Mutating a minibinder against a Streptomyces acyl carrier protein

The starting design is a 68-residue minibinder that lays two helices across a Streptomyces acyl carrier protein. All structures and binding effects described here are computed, not measured.

Target sequence: MEQNEILENILEFLAKMPGWRGEVTADTQVLDTGQLDSLGIITLMSYIEDSLKVSIPESEFRFERFSTPRSIADLVQENSDGPVVA

Starting binder: SKRELRRFIRRAERIGDAFERNFLLEVRAAADAGGPISDAEIRSLEKQLRFIRDLYRKIEELKRELAQ

Structure prediction before any mutation:
């Protein structure tokens, strides 16, 4: 999956998350603003692991990697090693 | 369901432990570097600590819900 497709999926998921408030773009500081809180991170990770089928290594659970939707999409792309059959 | 909640809690614990481990490694790296820690870095570490604390608080809330 290409990075821009992943980014679009992340932005859509965030905007549809229950309780989500405010506008979000690729560079919104979602952690600093509190739009993405600790429960939101778990919910997002459920989506990434269960729906996108991407496993994120423990070393990547750093505040900076989840700071913006762009960074989250990069993280997902970097770890997208699943078997994709064309 | 209780199965879905248990799975969610296990995921939360794994993620929380990972954030905490990485935070502690970052603190250790800053200490090993030896020089003064910038104000920006201190603020970043404080934000991370608050986030981790809130995450574990949410985990405890979910565990209480699981227990009924």
């Amino acid at each position: 999956m290409e990075q821009n497709e992943i980014l679009e999926n992340i932005l859509e998921f965030l905007a549809k998350m229950p309780g989500w408030r405010g506008e979000v773009t690729a560079d919104t500081q979602v952690l600093d603003t509190g739009q993405l809180d600790s429960l939101g991170i778990i919910t997002l990770m459920s989506y990434i692991e269960d729906s996108l089928k991407v496993s994120i290594p423990e070393s990547e659970f750093r505040f900076e990697r989840f700071s913006t939707p762009r960074s989250i999409a990069d993280l997902v792309q970097e770890n997208s090693d699943g078997p994709v059959v064309a | 369901s209780k199965r879905e909640l248990r799975r969610f809690i296990r995921r939360a614990e794994r993620i929380g432990d990972a954030f905490e481990r990485n935070f502690l490694l970052e603190v250790r790296a800053a200490a090993d570097a030896g020089g003064p820690i910038s104000d920006a870095e201190i603020r970043s570490l404080e934000k991370q600590l608050r986030f981790i604390r809130d995450l574990y608080r949410k985990i405890e809330e979910l565990k209480r819900e699981l227990a009924q």

On the binder's first helix, Phe8, Ala12, Ile15 and Phe19 cover a hydrophobic strip including target Leu39, Ile42, Met45 and Phe61, while Arg7, Arg11 and Arg14 pair with target Glu49 and Asp50. The second helix lies over target Ser38, Ile41 and Phe63. Each mutant is built on, and compared with, the best binder so far, the incumbent.

The first mutant has histidine in place of both Arg11 and Asn22, and predicted affinity is much lower. His11 still touches target Ser46 but loses the salt bridges to Glu49 and Asp50, while His22 loses hydrogen bonds to the target backbone at Glu58 and Phe61. Either mutation could be responsible.

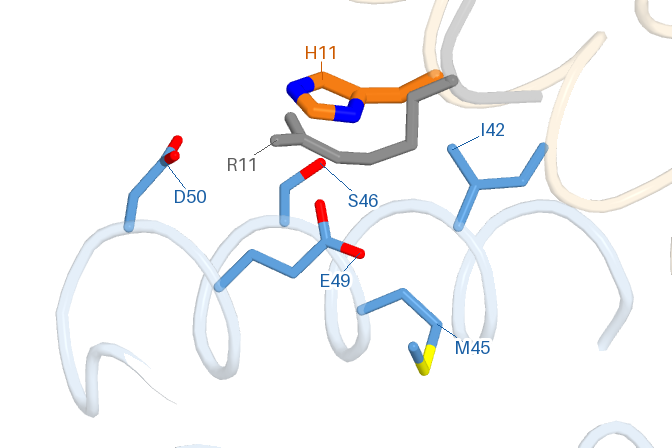
Histidine (orange) in place of Arg11 (gray), with target residues including Ser46, Glu49 and Asp50 in blue. These views use one predicted model apiece and draw its polar contacts as dashes; a bond that most other predictions lack is treated as absent in the text.

Arginine in place of Asp17, with glycine in place of Ala18, is predicted to be beneficial. Asp17 had no stable partner, whereas Arg17 forms a salt bridge with target Glu58. Gly18 gives up most of alanine's contact with target Glu58 and Phe61, and binder Arg14 gains a hydrogen bond to the backbone of target Ile56. Better charge matching or extra room may explain the gain. This becomes the incumbent.

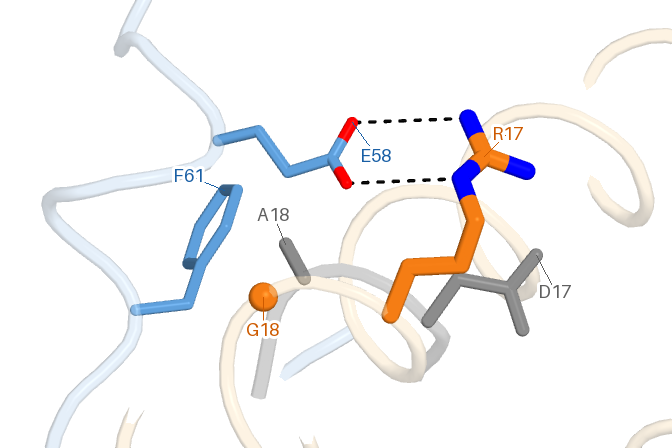
Arginine in place of Asp17 and glycine in place of Ala18, beside target Glu58 and Phe61.

With aspartate in place of Arg11 and arginine in place of Gln48, predicted affinity is lower. Asp11 puts a negative charge beside target Glu49, probably turning attraction into repulsion. Arg48 gains a salt bridge to target Glu64, but binder Lys47 loses its own to target Asp32.

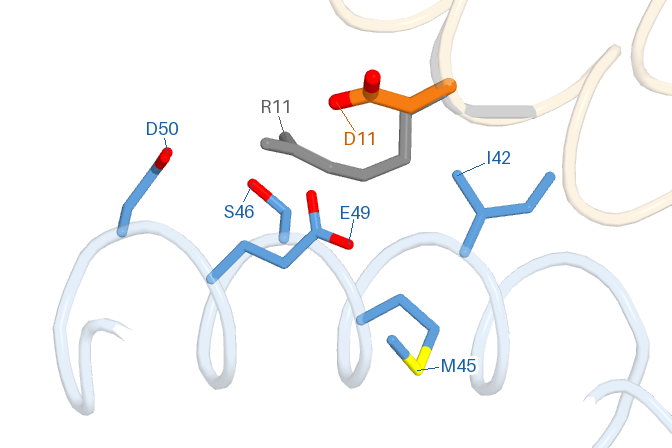
Aspartate in place of Arg11, near target Ser46, Glu49 and Asp50.

Lysine in place of Ala12, plus isoleucine in place of Leu55, is predicted to be strongly deleterious. Lys12 brings a long, charged side chain against hydrophobic target Ile42, likely a poor match. Ile55, branched closer to the backbone than leucine, loses target Ile42 and only grazes Ser38.

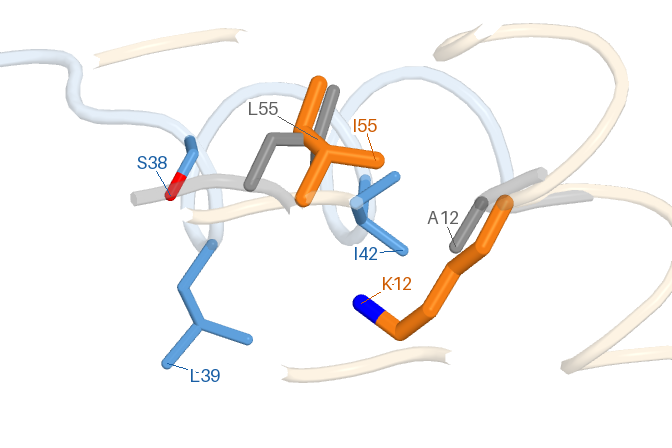
Lysine in place of Ala12 and isoleucine in place of Leu55, with target Ser38, Leu39 and Ile42.

Next come threonine in place of Arg11, valine in place of Ile15, leucine in place of Phe51 and alanine in place of Asp54. Predicted affinity is higher, and all four carry forward. Thr11 keeps target Met45, Val15 keeps target Met45 and Phe61, and Leu51 keeps target Ile41 and Phe63. Ala54 hardly reaches the target, like the aspartate before it, though removing an acid may suit this acidic partner. The contacts mostly shrink and do not explain the gain, but Arg11's salt bridges are evidently dispensable here.

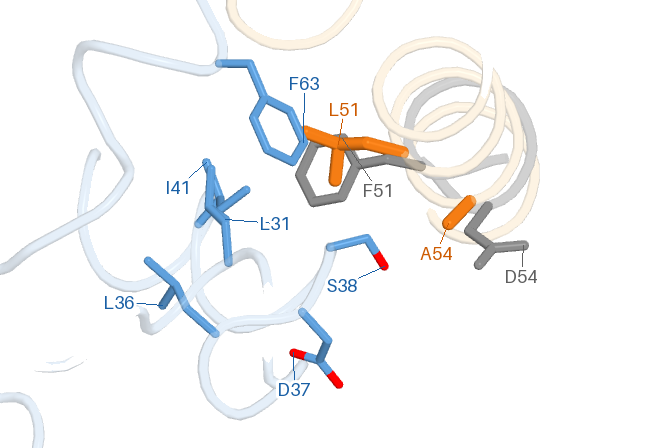
Leucine in place of Phe51 and alanine in place of Asp54, near target Asp37, Ser38, Ile41 and Phe63.

Isoleucine in place of both Ala12 and Lys58 gives much lower predicted affinity. Ile58 adds target Ser38 and Ile42 to lysine's contact with Leu39. Ile12 stays against target Ile42, but binder Phe8 loses target Leu39 and Thr43, suggesting that bulk at position 12 disturbs the neighboring packing.

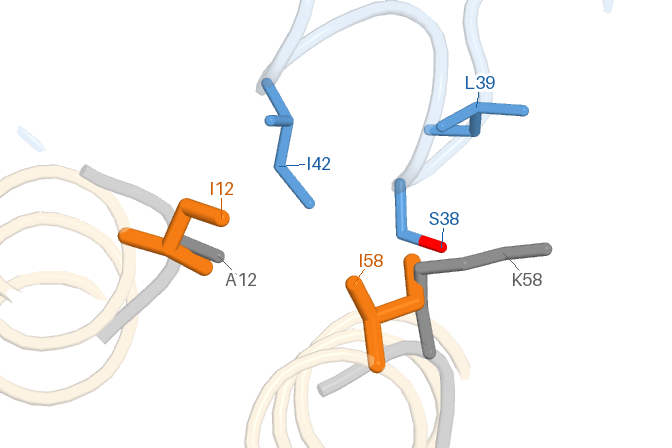
Isoleucine in place of Ala12 and Lys58, beside target Ser38, Leu39 and Ile42.

A mutant with methionine in place of Arg14, histidine in place of Gly18, lysine in place of Glu26 and asparagine in place of Gln48 is predicted to be strongly deleterious. No reliable bound arrangement emerges, so its contacts are unknown. Losing Arg14's bonds to target Glu49 and Ile56 may contribute.

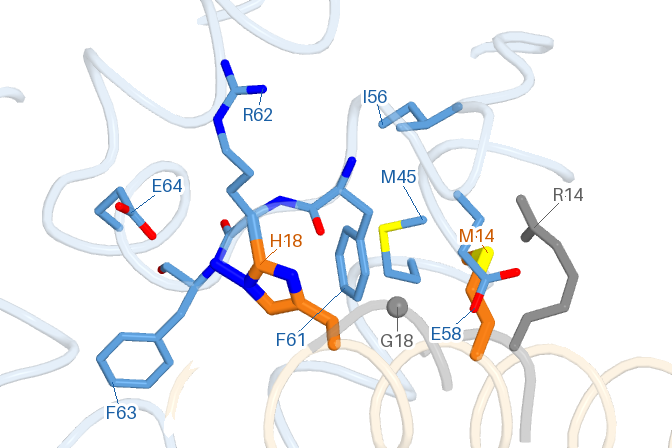
Methionine in place of Arg14 and histidine in place of Gly18, with target Ile56, Glu58 and Phe61.

Isoleucine in place of Val15 and glutamate in place of Lys58 leave predicted affinity far lower. The binder docks differently: position 15 moves from target Met45 and Phe61 to Ile41, and position 58 leaves target Leu39 for Arg62, Phe63 and the like-charged Glu64. That rearrangement makes individual contacts hard to blame.

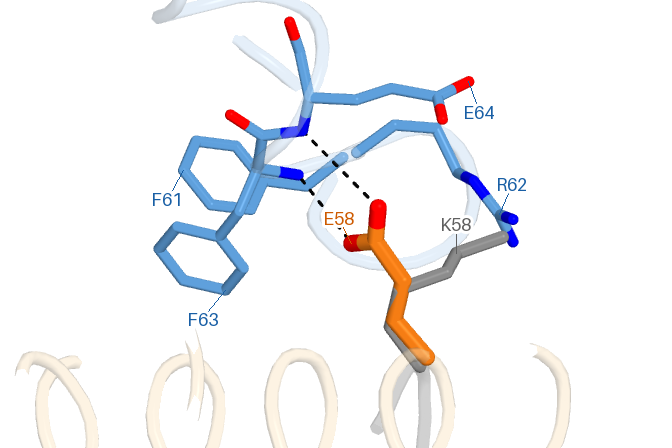
Glutamate in place of Lys58 near target Arg62, Phe63 and Glu64, with the old binder overlaid on the new pose.

Isoleucine in place of Phe19, with serine in place of Lys47, is predicted to be neutral, so the incumbent stays. Ile19 loses target Arg62 but retains Phe61 and Phe66, adding a backbone hydrogen bond with Phe61. Ser47 still touches target Phe63, and the lost salt bridge to target Asp32 appears nonessential.

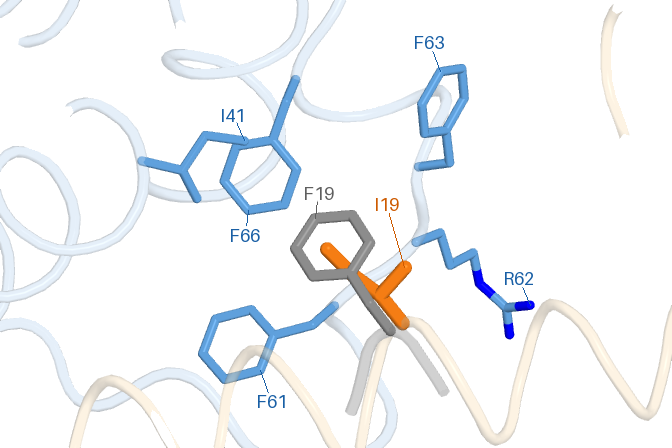
Isoleucine in place of Phe19, among target Phe61, Arg62 and Phe66.

With valine in place of Asn22 and aspartate in place of Leu55, predicted affinity is much lower. Valine still meets target Arg62 but cannot reproduce asparagine's hydrogen bonds to the target backbone at Ser59 and Phe61. Asp55 trades packing against target Ser38 and Ile42 for a backbone hydrogen bond to Ser38. Both losses plausibly matter.

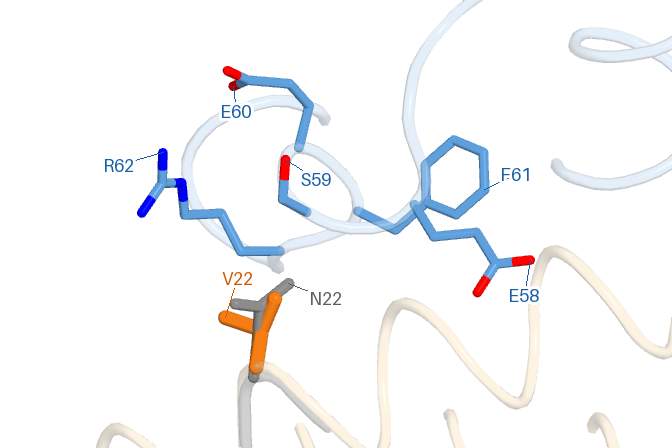
Valine in place of Asn22, beside target Ser59, Phe61 and Arg62.

Leucine in place of Ala30, alanine in place of Arg50, threonine in place of Lys58 and valine in place of Ile59 are together predicted to be neutral, and none is kept. Only position 58 consistently touches the target, exchanging Leu39 for Ile42 and a hydrogen bond to Ser38, apparently an even trade.

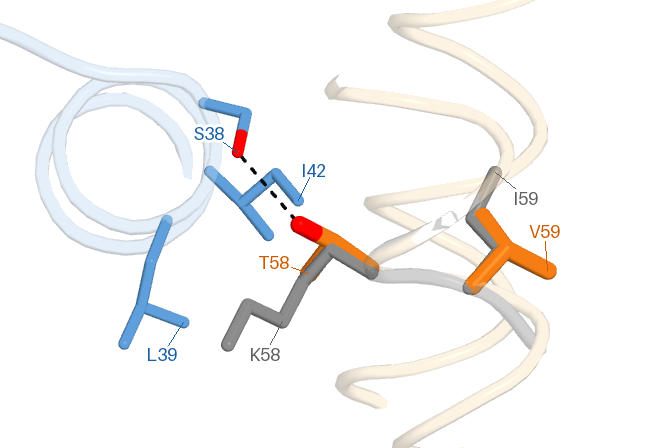
Threonine in place of Lys58 and valine in place of Ile59, with target Ser38, Leu39 and Ile42.

Asparagine in place of Ala12, plus tryptophan in place of Gln48, is predicted to be strongly deleterious. Trp48 keeps target Phe63 and adds Arg62. Asn12, however, sets a polar amide against target Ile42, and binder Phe8 again loses target Thr43. Crowding at position 12 is a reasonable suspect, though the tryptophan could share the blame.

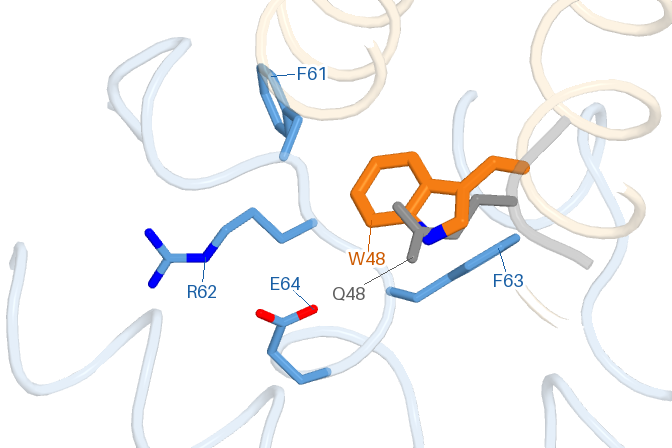
Tryptophan in place of Gln48, near target Arg62 and Phe63.

Lysine in place of Arg7 and asparagine in place of Glu26 leave predicted affinity about the same, and the incumbent stands. Lysine preserves the salt bridge to target Asp50. Asn26 removes a negative charge near target Glu64, with no evident reward.

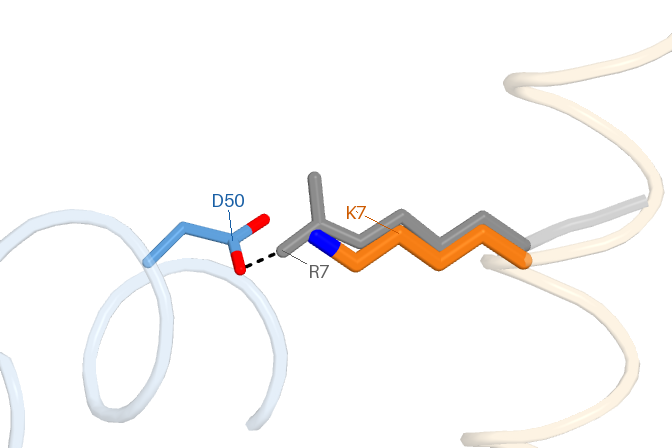
Lysine in place of Arg7, beside target Asp50.

Another mutant combines tryptophan in place of Thr11, serine in place of Ala12, aspartate in place of Val15 and lysine in place of Leu55. Predicted affinity is far lower, and the binder cannot be placed with confidence. The original residues cover target Ile42, Met45 and Phe61, so added bulk and charge probably spoil the hydrophobic center.

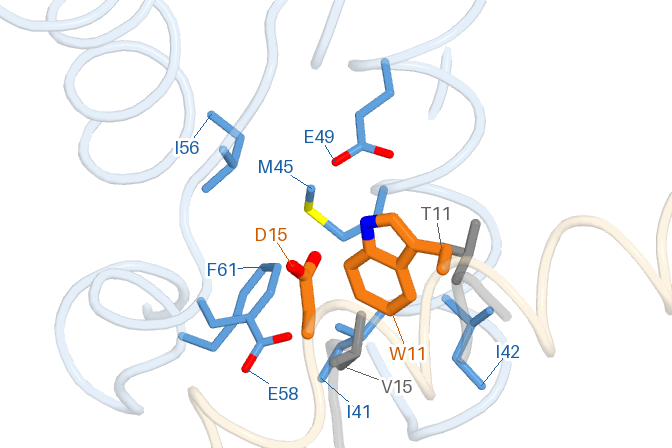
Tryptophan in place of Thr11 and aspartate in place of Val15, overlaid on the incumbent's pose near target Ile42, Met45 and Phe61.

Pairing lysine in place of Arg7 with isoleucine in place of Val15 is predicted to be neutral, and neither is kept. Lys7 holds target Asp50, while Ile15 adds target Ile41 and Ile42 to valine's contacts. Since isoleucine is tolerated here, glutamate at binder position 58 is the likelier cause of the earlier change in docking.

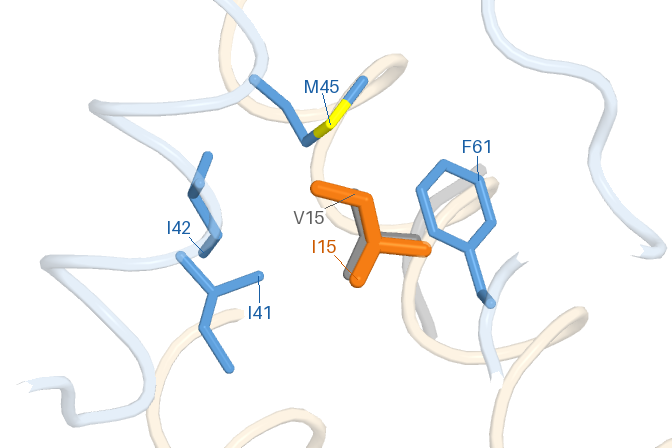
Isoleucine in place of Val15, among target Ile41, Ile42, Met45 and Phe61.

With histidine in place of Gly18 and threonine in place of Ala54, predicted affinity is much lower. His18 presses against target Glu58 and Phe61, which glycine only brushed. Binder Arg17 loses its salt bridge to target Glu58, and binder Asn22 its hydrogen bond to target Ser59. Thr54 makes no lasting contact, so crowding by histidine seems the better explanation.

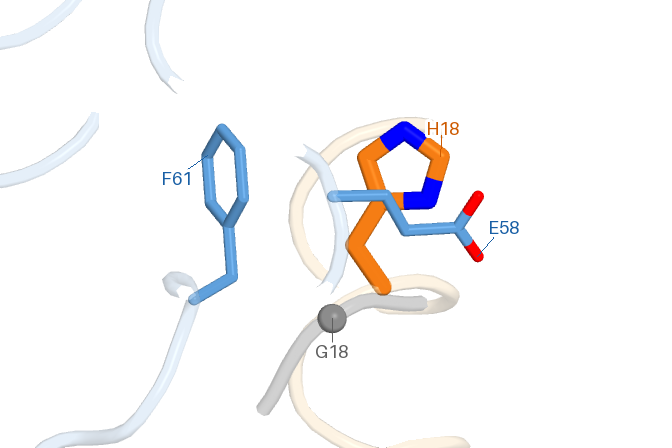
Histidine in place of Gly18, beside target Glu58 and Phe61.

Lysine in place of Arg7, with glycine in place of Arg17, is predicted to be neutral and is not adopted. The salt bridge to target Asp50 survives. The one to target Glu58 disappears, but binder Asn22 gains a hydrogen bond to that residue's backbone, perhaps compensating.

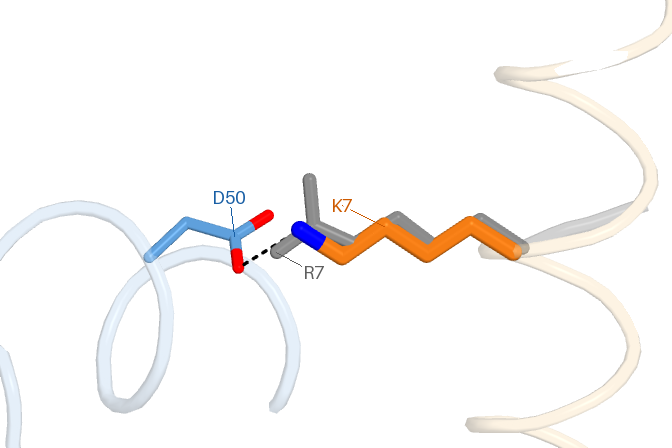
Lysine in place of Arg7, with target Asp50.

The best design overall carries Thr11, Val15, Arg17, Gly18, Leu51 and Ala54. Its predicted affinity is much higher than the starting design's, and its interface is modelled with confidence.

Final binder: SKRELRRFIRTAERVGRGFERNFLLEVRAAADAGGPISDAEIRSLEKQLRLIRALYRKIEELKRELAQ

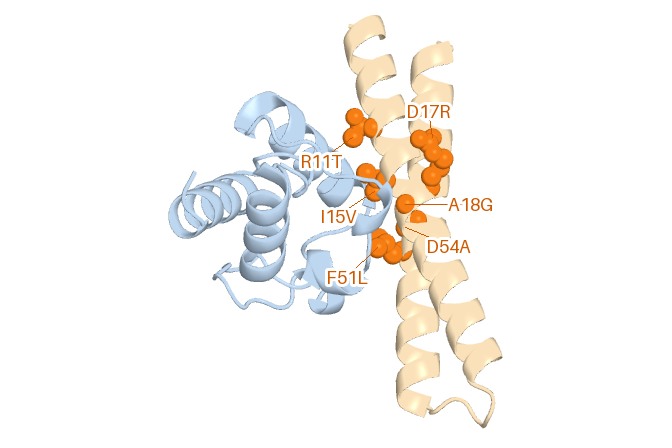
The final complex, with the target pale blue, the binder pale orange and side chains that differ from the start as orange spheres.

Against this target, the predictions favor a snug hydrophobic center, with binder Phe8, Ala12 and Leu55 around target Ile42, valine or isoleucine at 15 on target Met45 and Phe61, phenylalanine or isoleucine at 19 on target Phe61 and Phe66, and Leu51 on target Ile41 and Phe63. At the rim they favor arginine or lysine at 7 for target Asp50, Arg14 for target Glu49, and Asn22 for the target backbone. Because the mutations came in groups, individual roles remain inferences, but the predictions argue for keeping binder positions 12 and 18 small and avoiding acids at 11 and 58 and charged side chains at 15 and 55.